# Shaping a helical minibinder against a bacterial RloB family protein

A tyrosine, set beside a proline in a loop, is the landmark of this site on a bacterial RloB family protein. Nearby lie an arginine-rich helix and a short strand. The binder is an 85-residue minibinder whose first and third helices face the target. Every structure and binding outcome here is a computational prediction; nothing is measured experimentally.

Target sequence: MGKSRQDQLHHKQKTRSVDSLRRRQAQRAPYDRVLIVCEGEKTEPIYLRALIDHLKLSTANIKIVDKKAGSVPKRVVELAEKYAKDKKDYNQIYCVFDKDQHSSYDEARQRIQTKRNQGFPITAITSVPCFEFWLLLHFKYTTESFEPKKGSICADVIEALRKFLPNYQKGGRNIYKEIKTHLPTAIENAKKVSHDREAAGTDMPSTEMHKLVEYLQKLKNPEGPA

Starting binder: SKEERAKELVNEAEFGGLQIVEKYLEEGEETDDKEKVISKFRKEFIKYFKKFLDKYRPELPDEAVKEIVEFAIALLDEFEKEMKQ

Predicted complex (target, then binder):
Amino acid sequence: MGKSRQDQLHHKQKTRSVDSLRRRQAQRAPYDRVLIVCEGEKTEPIYLRALIDHLKLSTANIKIVDKKAGSVPKRVVELAEKYAKDKKDYNQIYCVFDKDQHSSYDEARQRIQTKRNQGFPITAITSVPCFEFWLLLHFKYTTESFEPKKGSICADVIEALRKFLPNYQKGGRNIYKEIKTHLPTAIENAKKVSHDREAAGTDMPSTEMHKLVEYLQKLKNPEGPA
Amino acid sequence: SKEERAKELVNEAEFGGLQIVEKYLEEGEETDDKEKVISKFRKEFIKYFKKFLDKYRPELPDEAVKEIVEFAIALLDEFEKEMKQ
Repeated sequence: MGKSRQDQLHHKQKTRSVDSLRRRQAQRAPYDRVLIVCEGEKTEPIYLRALIDHLKLSTANIKIVDKKAGSVPKRVVELAEKYAKDKKDYNQIYCVFDKDQHSSYDEARQRIQTKRNQGFPITAITSVPCFEFWLLLHFKYTTESFEPKKGSICADVIEALRKFLPNYQKGGRNIYKEIKTHLPTAIENAKKVSHDREAAGTDMPSTEMHKLVEYLQKLKNPEGPA
Repeated sequence: SKEERAKELVNEAEFGGLQIVEKYLEEGEETDDKEKVISKFRKEFIKYFKKFLDKYRPELPDEAVKEIVEFAIALLDEFEKEMKQ
């Protein structure tokens, strides 16, 4: 025997698992491997899938997880941890969730920070109060606080959005297609809102969606213009 | 270029196959009926690759088709081994 039986078993095991095939595909992939975890059937995953299709990213390695588990920020982070068990499984991990009235929001952000401190490439992408504020920024710049008068804070954001999109419904399949020409405006507005909110010492209203969108725009051309 | 396009298509096919494997490995963890899961997996997995190759064959040199098929066979084999554990 030129080699021990133990060496031959190690060689065979190295090449036989689904995980080894995943790693081999990843080593040959021309682009980043990206995990995006969203709250269930909300507008966010529909919007992102349409954006990804428009950017011609079907040939990139982007996995979107939008399972129908309770719509709470903690669950989004738990799903990200389930799908990204090793810090090298993905080049980027994005957890997309709203602040809204969720008691687990602060816990979720802290849990993400703990994973980042462990070397995971994980980032929170949040909208305050909700994703519809990102949609509103496609049409107008605003830092006005939204306060519930007789409904939720998100309901007030949706009311403002409907002045520009009268037929808007949560989970509508055409939202990205209807507003995509305003995307550069939304990005500029979100950046300006972020700077203004930091200076004011508050996160209401705000959104981080522009960070994810800009990353996706540059995914195939990281040195090129957005 | 034709070479860059073929590499992108190989990547898409392989990643798509991996997503199907991951879906059904997860389903297999949630049930005791492994044979039903394997049967569902085979149907969806073979349909996916057949449909992919039917659509994109004109853009793929023979070597790229060979790479896709070999990767798909390896995935099928490893999935079934993992389900039998």

Each round makes substitutions in the current lead, the best binder so far, and is compared with it.

## Round 1: position 78

With alanine in place of Glu78, predicted binding goes up. On the binder's third helix, the glutamate rests against the target's Ser17 and Leu21 without forming a salt bridge. Alanine keeps Ser17 and trades Leu21 for Val18. A small nonpolar group probably suits this hydrophobic patch better than an unpaired charge. The variant becomes the current lead.

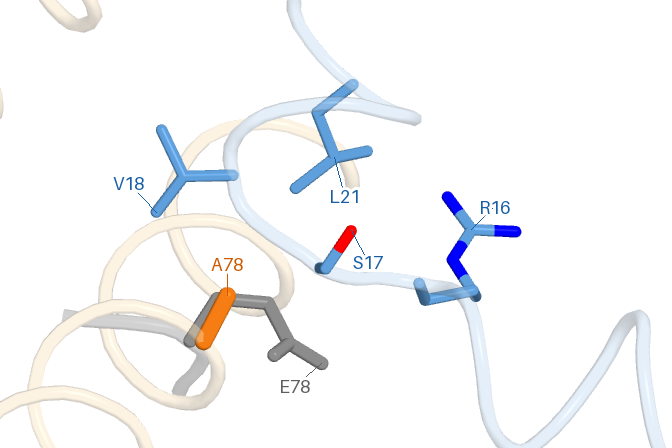
Alanine in place of Glu78 near Ser17, Val18 and Leu21, with the old side chain gray, the new one orange and target residues blue. The close-ups each come from a single predicted structure, whose polar contacts are dashed; the text follows the consensus of the predictions, so the two can differ.

## Round 2: position 8

When lysine is put in place of Glu8, binding is expected to weaken sharply. The glutamate, on the first helix, lies against the target's Tyr31 and hydrogen-bonds to it. The variant has no reliable docked structure, so the cause is uncertain, though losing that bond may matter in this setting. Glu8 stays.

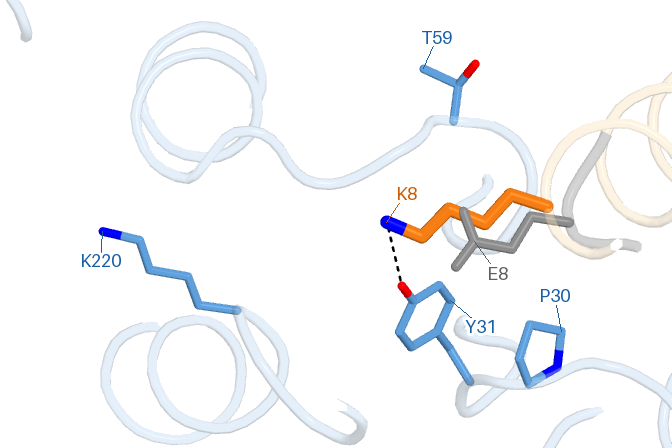
Lysine in place of Glu8, with the target's Pro30, Tyr31 and Thr59.

## Round 3: position 19

It would seem that asparagine in place of Gln19 leaves predicted affinity about where it was. Both amides lean on the target's Lys63 from the first helix, so the shorter one appears to do the same job. The binder's Phe15 also picks up the target's Tyr90, without evident benefit. The current lead is unchanged.

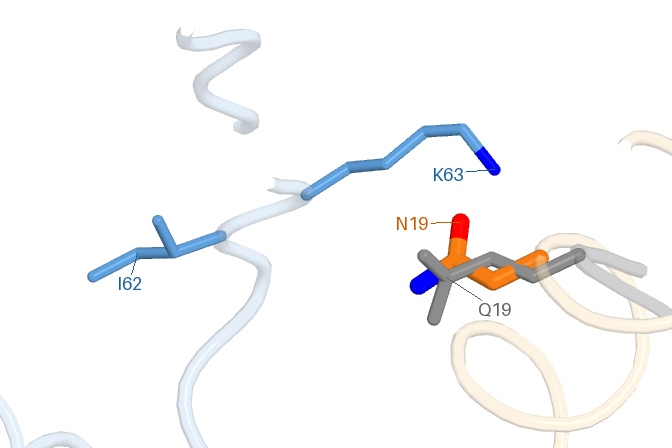
Asparagine in place of Gln19, beside the target's Ile62 and Lys63.

## Round 4: positions 8, 12 and 19

This round evaluates lysine in place of Glu8, isoleucine in place of Glu12 and asparagine in place of Gln19. The variant is predicted to bind far more strongly than the current lead.

The binder shifts on the target. Where Glu12 touches only the target's Thr59, Ile12 nestles among Tyr31, Ala60, Pro222 and Glu223, a largely nonpolar setting suited to a branched hydrocarbon. Lys8 lacks the old hydrogen bond to the target's Tyr31 but lies along it and Pro30. Asn19 keeps the target's Lys63 and adds a hydrogen bond to Arg22.

Elsewhere, the binder's Arg5 now hydrogen-bonds to the target backbone at Glu223 and Gly224. Its Asn11 gains a backbone hydrogen bond to the target's Tyr31 while giving up one to Gln25 and a bond to Asn61. Since Lys8 alone is harmful and Asn19 alone neutral, Ile12 is a plausible driver, but it is never tested singly and the gain belongs to the combination. All three substitutions enter the current lead.

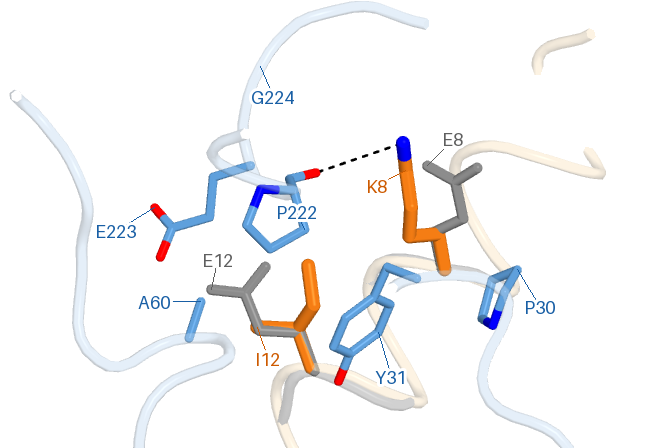
Lysine in place of Glu8 and isoleucine in place of Glu12 near the target's Pro30, Tyr31, Ala60 and Pro222, with the old binder laid onto the new pose.

## Round 5: positions 5, 18 and 75

Were the binder to take methionine in place of Arg5, histidine in place of Leu18 and isoleucine in place of Leu75, the predicted result would be a large loss of binding. No dependable pose emerges. In the current lead, Arg5 holds the backbone of the target's C-terminal loop, Leu18 lies against the target's Leu21, Arg22 and Gln25, and Leu75 also meets Leu21. The blame cannot be divided from this variant, which is dropped.

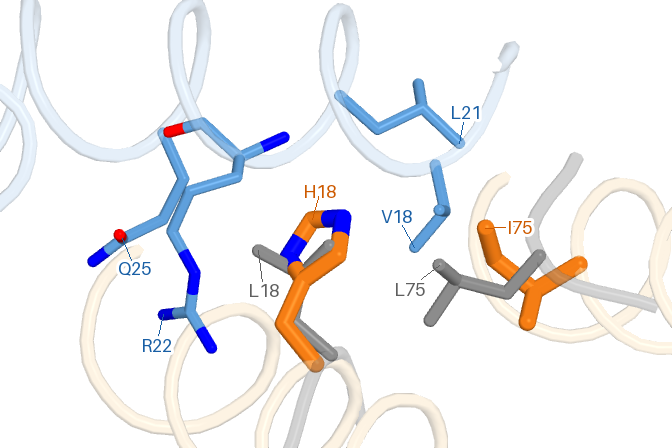
Histidine in place of Leu18 and isoleucine in place of Leu75, laid onto the earlier pose near the target's Leu21, Arg22 and Gln25.

## Round 6: position 11

With lysine in place of Asn11, predicted binding goes down steeply. The asparagine, on the first helix, hydrogen-bonds through its side chain to the target's Gln25 and Tyr31 and fits against both. Lysine reaches instead for the target backbone at Arg24, Gln25 and Gln27. The binder's Lys8 also loses Tyr31, and its Lys55 loses a salt bridge to the target's Glu223. The new bonds apparently cannot replace a compact amide that both donates and accepts. Asn11 is retained.

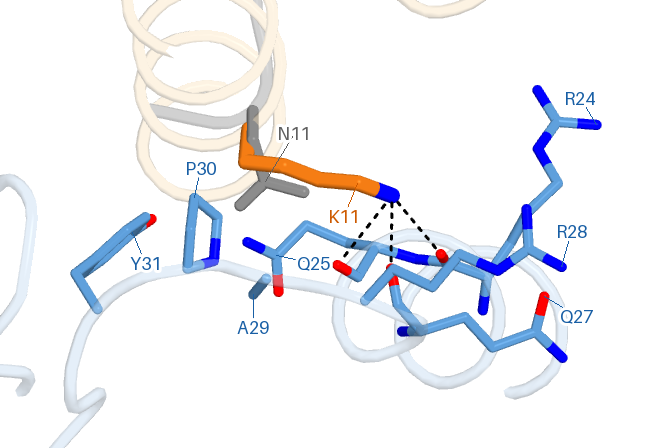
Lysine in place of Asn11, among the target's Arg24, Gln25, Gln27 and Tyr31.

## Round 7: positions 11, 18 and 30

When lysine is introduced in place of each of Asn11, Leu18 and Glu30, binding should weaken greatly, according to the model. The variant cannot be placed with confidence. Glu30 has no consistent target contact to lose, whereas Lys18 would put positive charge near the target's Arg22. Lys11 is already damaging alone, so the other two cannot be judged. None is kept.

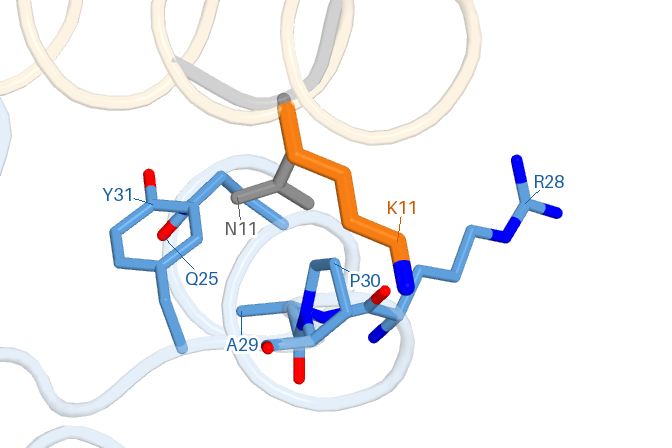
Lysine in place of Asn11, laid onto the earlier pose beside the target's Gln25, Pro30 and Tyr31.

## Round 8: position 21

It would seem that lysine in place of Val21 leaves computed affinity much lower. The valine, on the first helix, makes a simple hydrophobic contact with the target's Val18. No trustworthy complex is obtained with lysine, whose long, charged side chain is presumably a poor partner for that surface. Val21 remains.

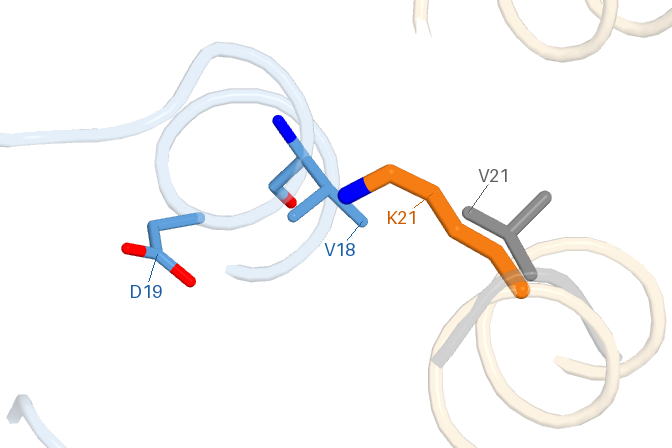
Lysine in place of Val21, laid onto the earlier pose near the target's Val18 and Asp19.

## Round 9: position 5

Evaluated alone, methionine in place of Arg5 is predicted to bind far more weakly than the current lead. Methionine cannot donate arginine's hydrogen bonds to the target backbone at Glu223 and Gly224, and it finds no lasting contact. Lys55 and Tyr56, on the binder's second helix, also release Glu223, and a salt bridge gained between the binder's Glu67 and the target's Arg28 does not compensate. Arg5 appears to secure this loop for its neighbours, and it stays. This substitution could by itself explain round 5.

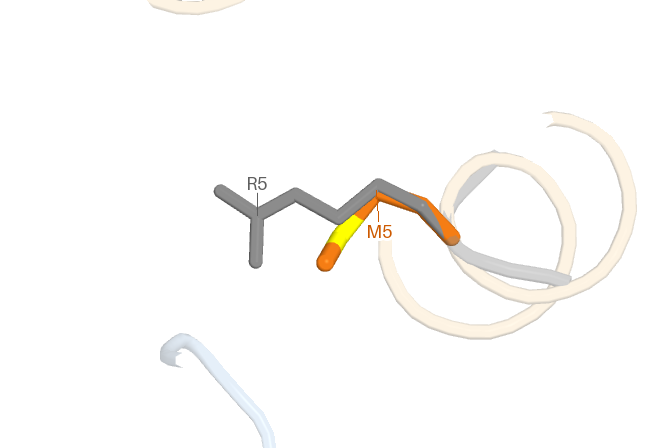
Methionine in place of Arg5, with the old binder laid onto the new pose and no target residue close enough to draw.

## Round 10: position 26

Were arginine to stand in place of Glu26, the modelled result would be a heavy loss of binding. The glutamate, on the first helix, forms a salt bridge with the target's Lys82. Arginine instead rests on the target's Lys67, close to the like charge of Lys68, so attraction probably gives way to repulsion. The binder's Lys55 and Glu82 also lose their target contacts, although Glu67 pairs with the target's Arg28. Glu26 is kept.

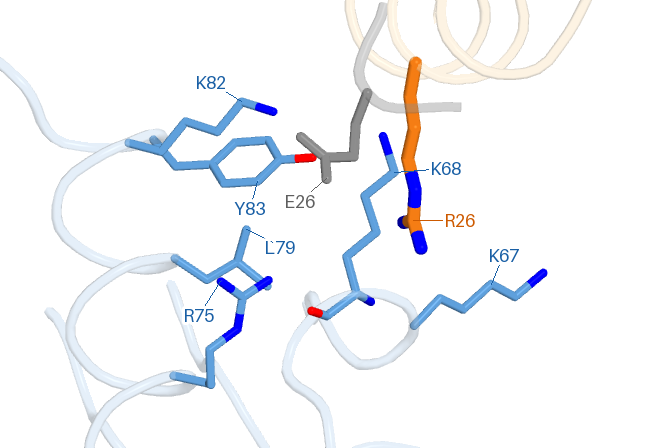
Arginine in place of Glu26, among the target's Lys67, Lys68 and Lys82.

## Round 11: position 5

With glutamate in place of Arg5, predicted binding falls sharply, and the binder's placement becomes uncertain. A carboxylate cannot donate hydrogen bonds to backbone carbonyls and may be repelled by the target's Glu223. Because neutral methionine also fares badly, the missing donor is the likelier common cause. The current lead stands.

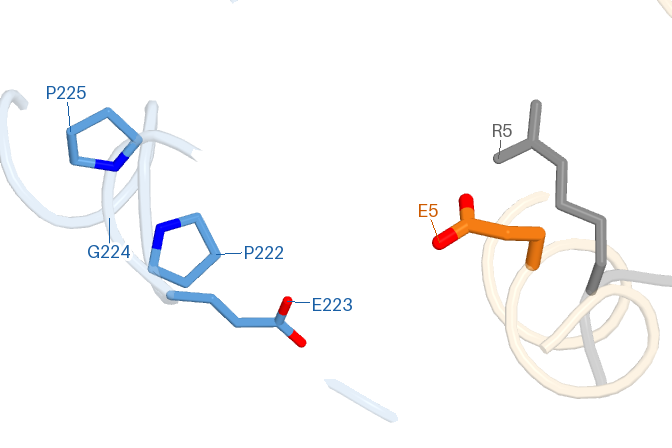
Glutamate in place of Arg5, beside the target's Pro222, Glu223 and Gly224.

## Round 12: positions 12, 30 and 56

When the binder carries glutamine in place of Ile12, lysine in place of Glu30 and histidine in place of Tyr56, binding is expected to weaken markedly. No credible pose is found. Glutamine would bring a polar group between the target's Tyr31 and Pro222, and histidine may be too short to keep Tyr56's hydrogen bond to the target's Glu223. Neither effect is isolated, nor is that of Lys30, and all three substitutions are discarded.

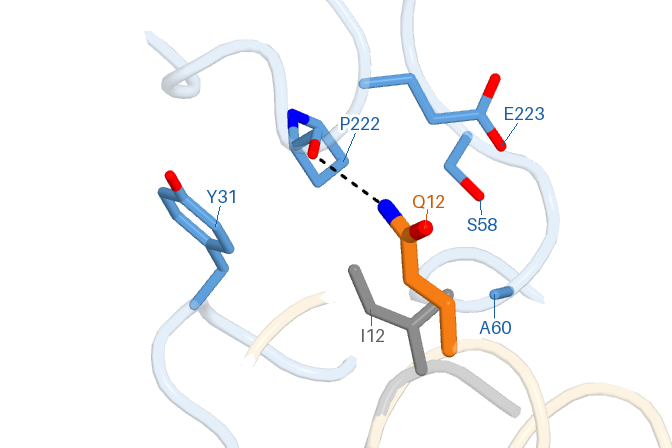
Glutamine in place of Ile12, near the target's Tyr31, Ala60, Pro222 and Glu223.

## Round 13: position 15

It would seem that methionine in place of Phe15 leaves predicted affinity far lower. From the middle of the first helix, the ring sits among the target's Gln25, Arg33, Ala60, Asn61, Ile62 and Tyr90. The variant yields no convincing complex, which suggests that a flexible hydrophobic chain cannot fill this pocket as a flat ring does. Phe15 stays.

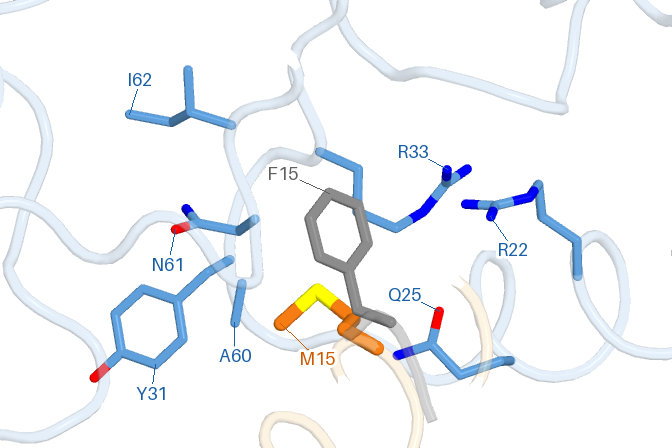
Methionine in place of Phe15, with the target's Gln25, Arg33, Ala60, Asn61 and Ile62.

## Round 14: position 18

Evaluated next, tyrosine in place of Leu18 is predicted to bind much more weakly than the current lead, with no well-defined pose. Leucine lies against the target helix at Leu21, Arg22 and Gln25, where a larger, more polar ring may not fit. The histidine and lysine variants are consistent with a preference for leucine, though both carry other damaging substitutions. Leu18 is retained.

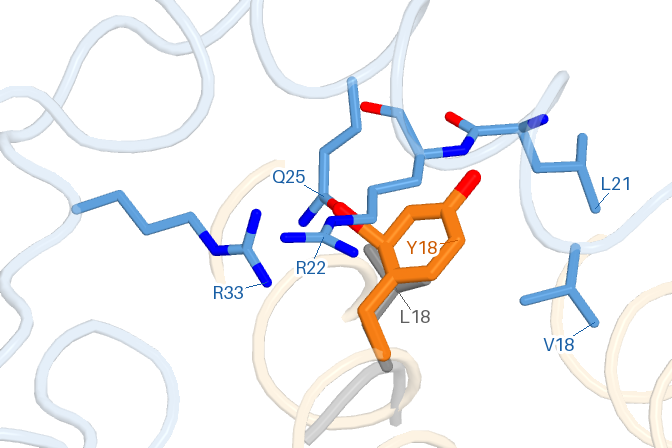
Tyrosine in place of Leu18, against the target's Leu21, Arg22 and Gln25.

## Round 15: position 15

Were the binder to take tryptophan in place of Phe15, the predicted result would be a severe loss of binding. Again the docking is unreliable. The larger indole may overfill the space between the target's Gln25, Arg33 and Ala60. Taken with methionine, this suggests that the pocket selects for shape as well as hydrophobicity. The substitution is not adopted.

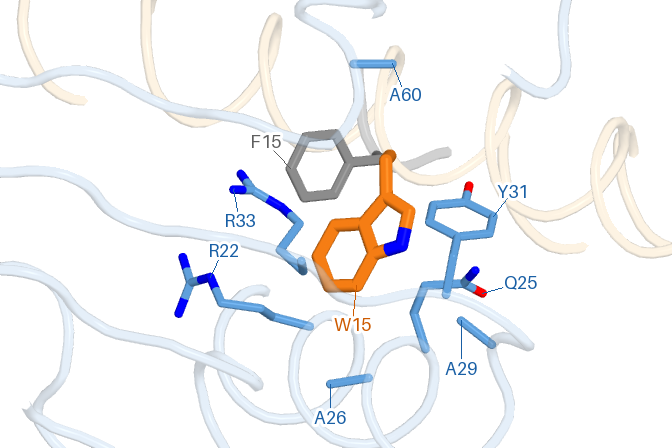
Tryptophan in place of Phe15, near the target's Gln25, Tyr31, Arg33 and Ala60.

## What the target asks of a binder

The best design is that of round 4, carrying Lys8, Ile12, Asn19 and Ala78. Its interface is modelled with confidence, and it is predicted to bind far better than the starting binder.

Final binder: SKEERAKKLVNIAEFGGLNIVEKYLEEGEETDDKEKVISKFRKEFIKYFKKFLDKYRPELPDEAVKEIVEFAIALLDAFEKEMKQ

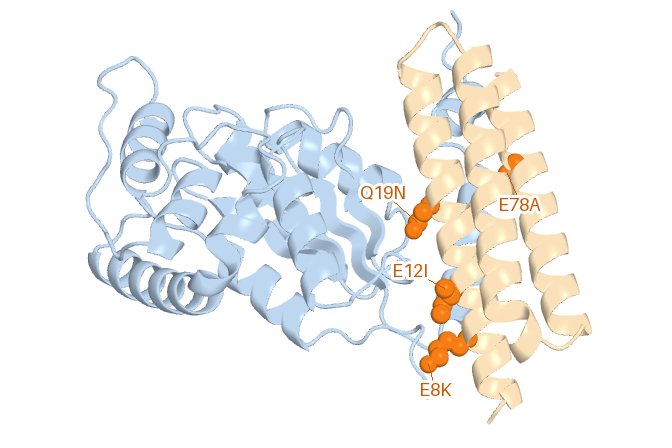
The whole final complex, with the target pale blue, the binder pale orange and the side chains that differ from the start as orange spheres.

The predictions favor an interface carried by the binder's first helix. At its centre, they favor Phe15 in the pocket by the target's Ala60 and Ile62, with Asn11 bridging the target's Gln25 and Tyr31. Ile12 suits the space between the target's Tyr31 and Pro222, on evidence gathered together with Lys8 and Asn19. Along the target helix bearing Val18 and Leu21, they favor modest aliphatic side chains: the binder's Leu18, Val21 and Ala78. At the edges, they favor a hydrogen-bond donor, Arg5, for the target's C-terminal loop, and an acid, Glu26, for its Lys82.

They disfavor lysine at binder positions 11 and 21, positive charge at 26, loss of the donor at 5, a bulky ring at 18, and either a slimmer or a larger side chain at 15. Lysine at position 8 is favored only in combination, a reminder that a substitution's value can depend on its neighbours.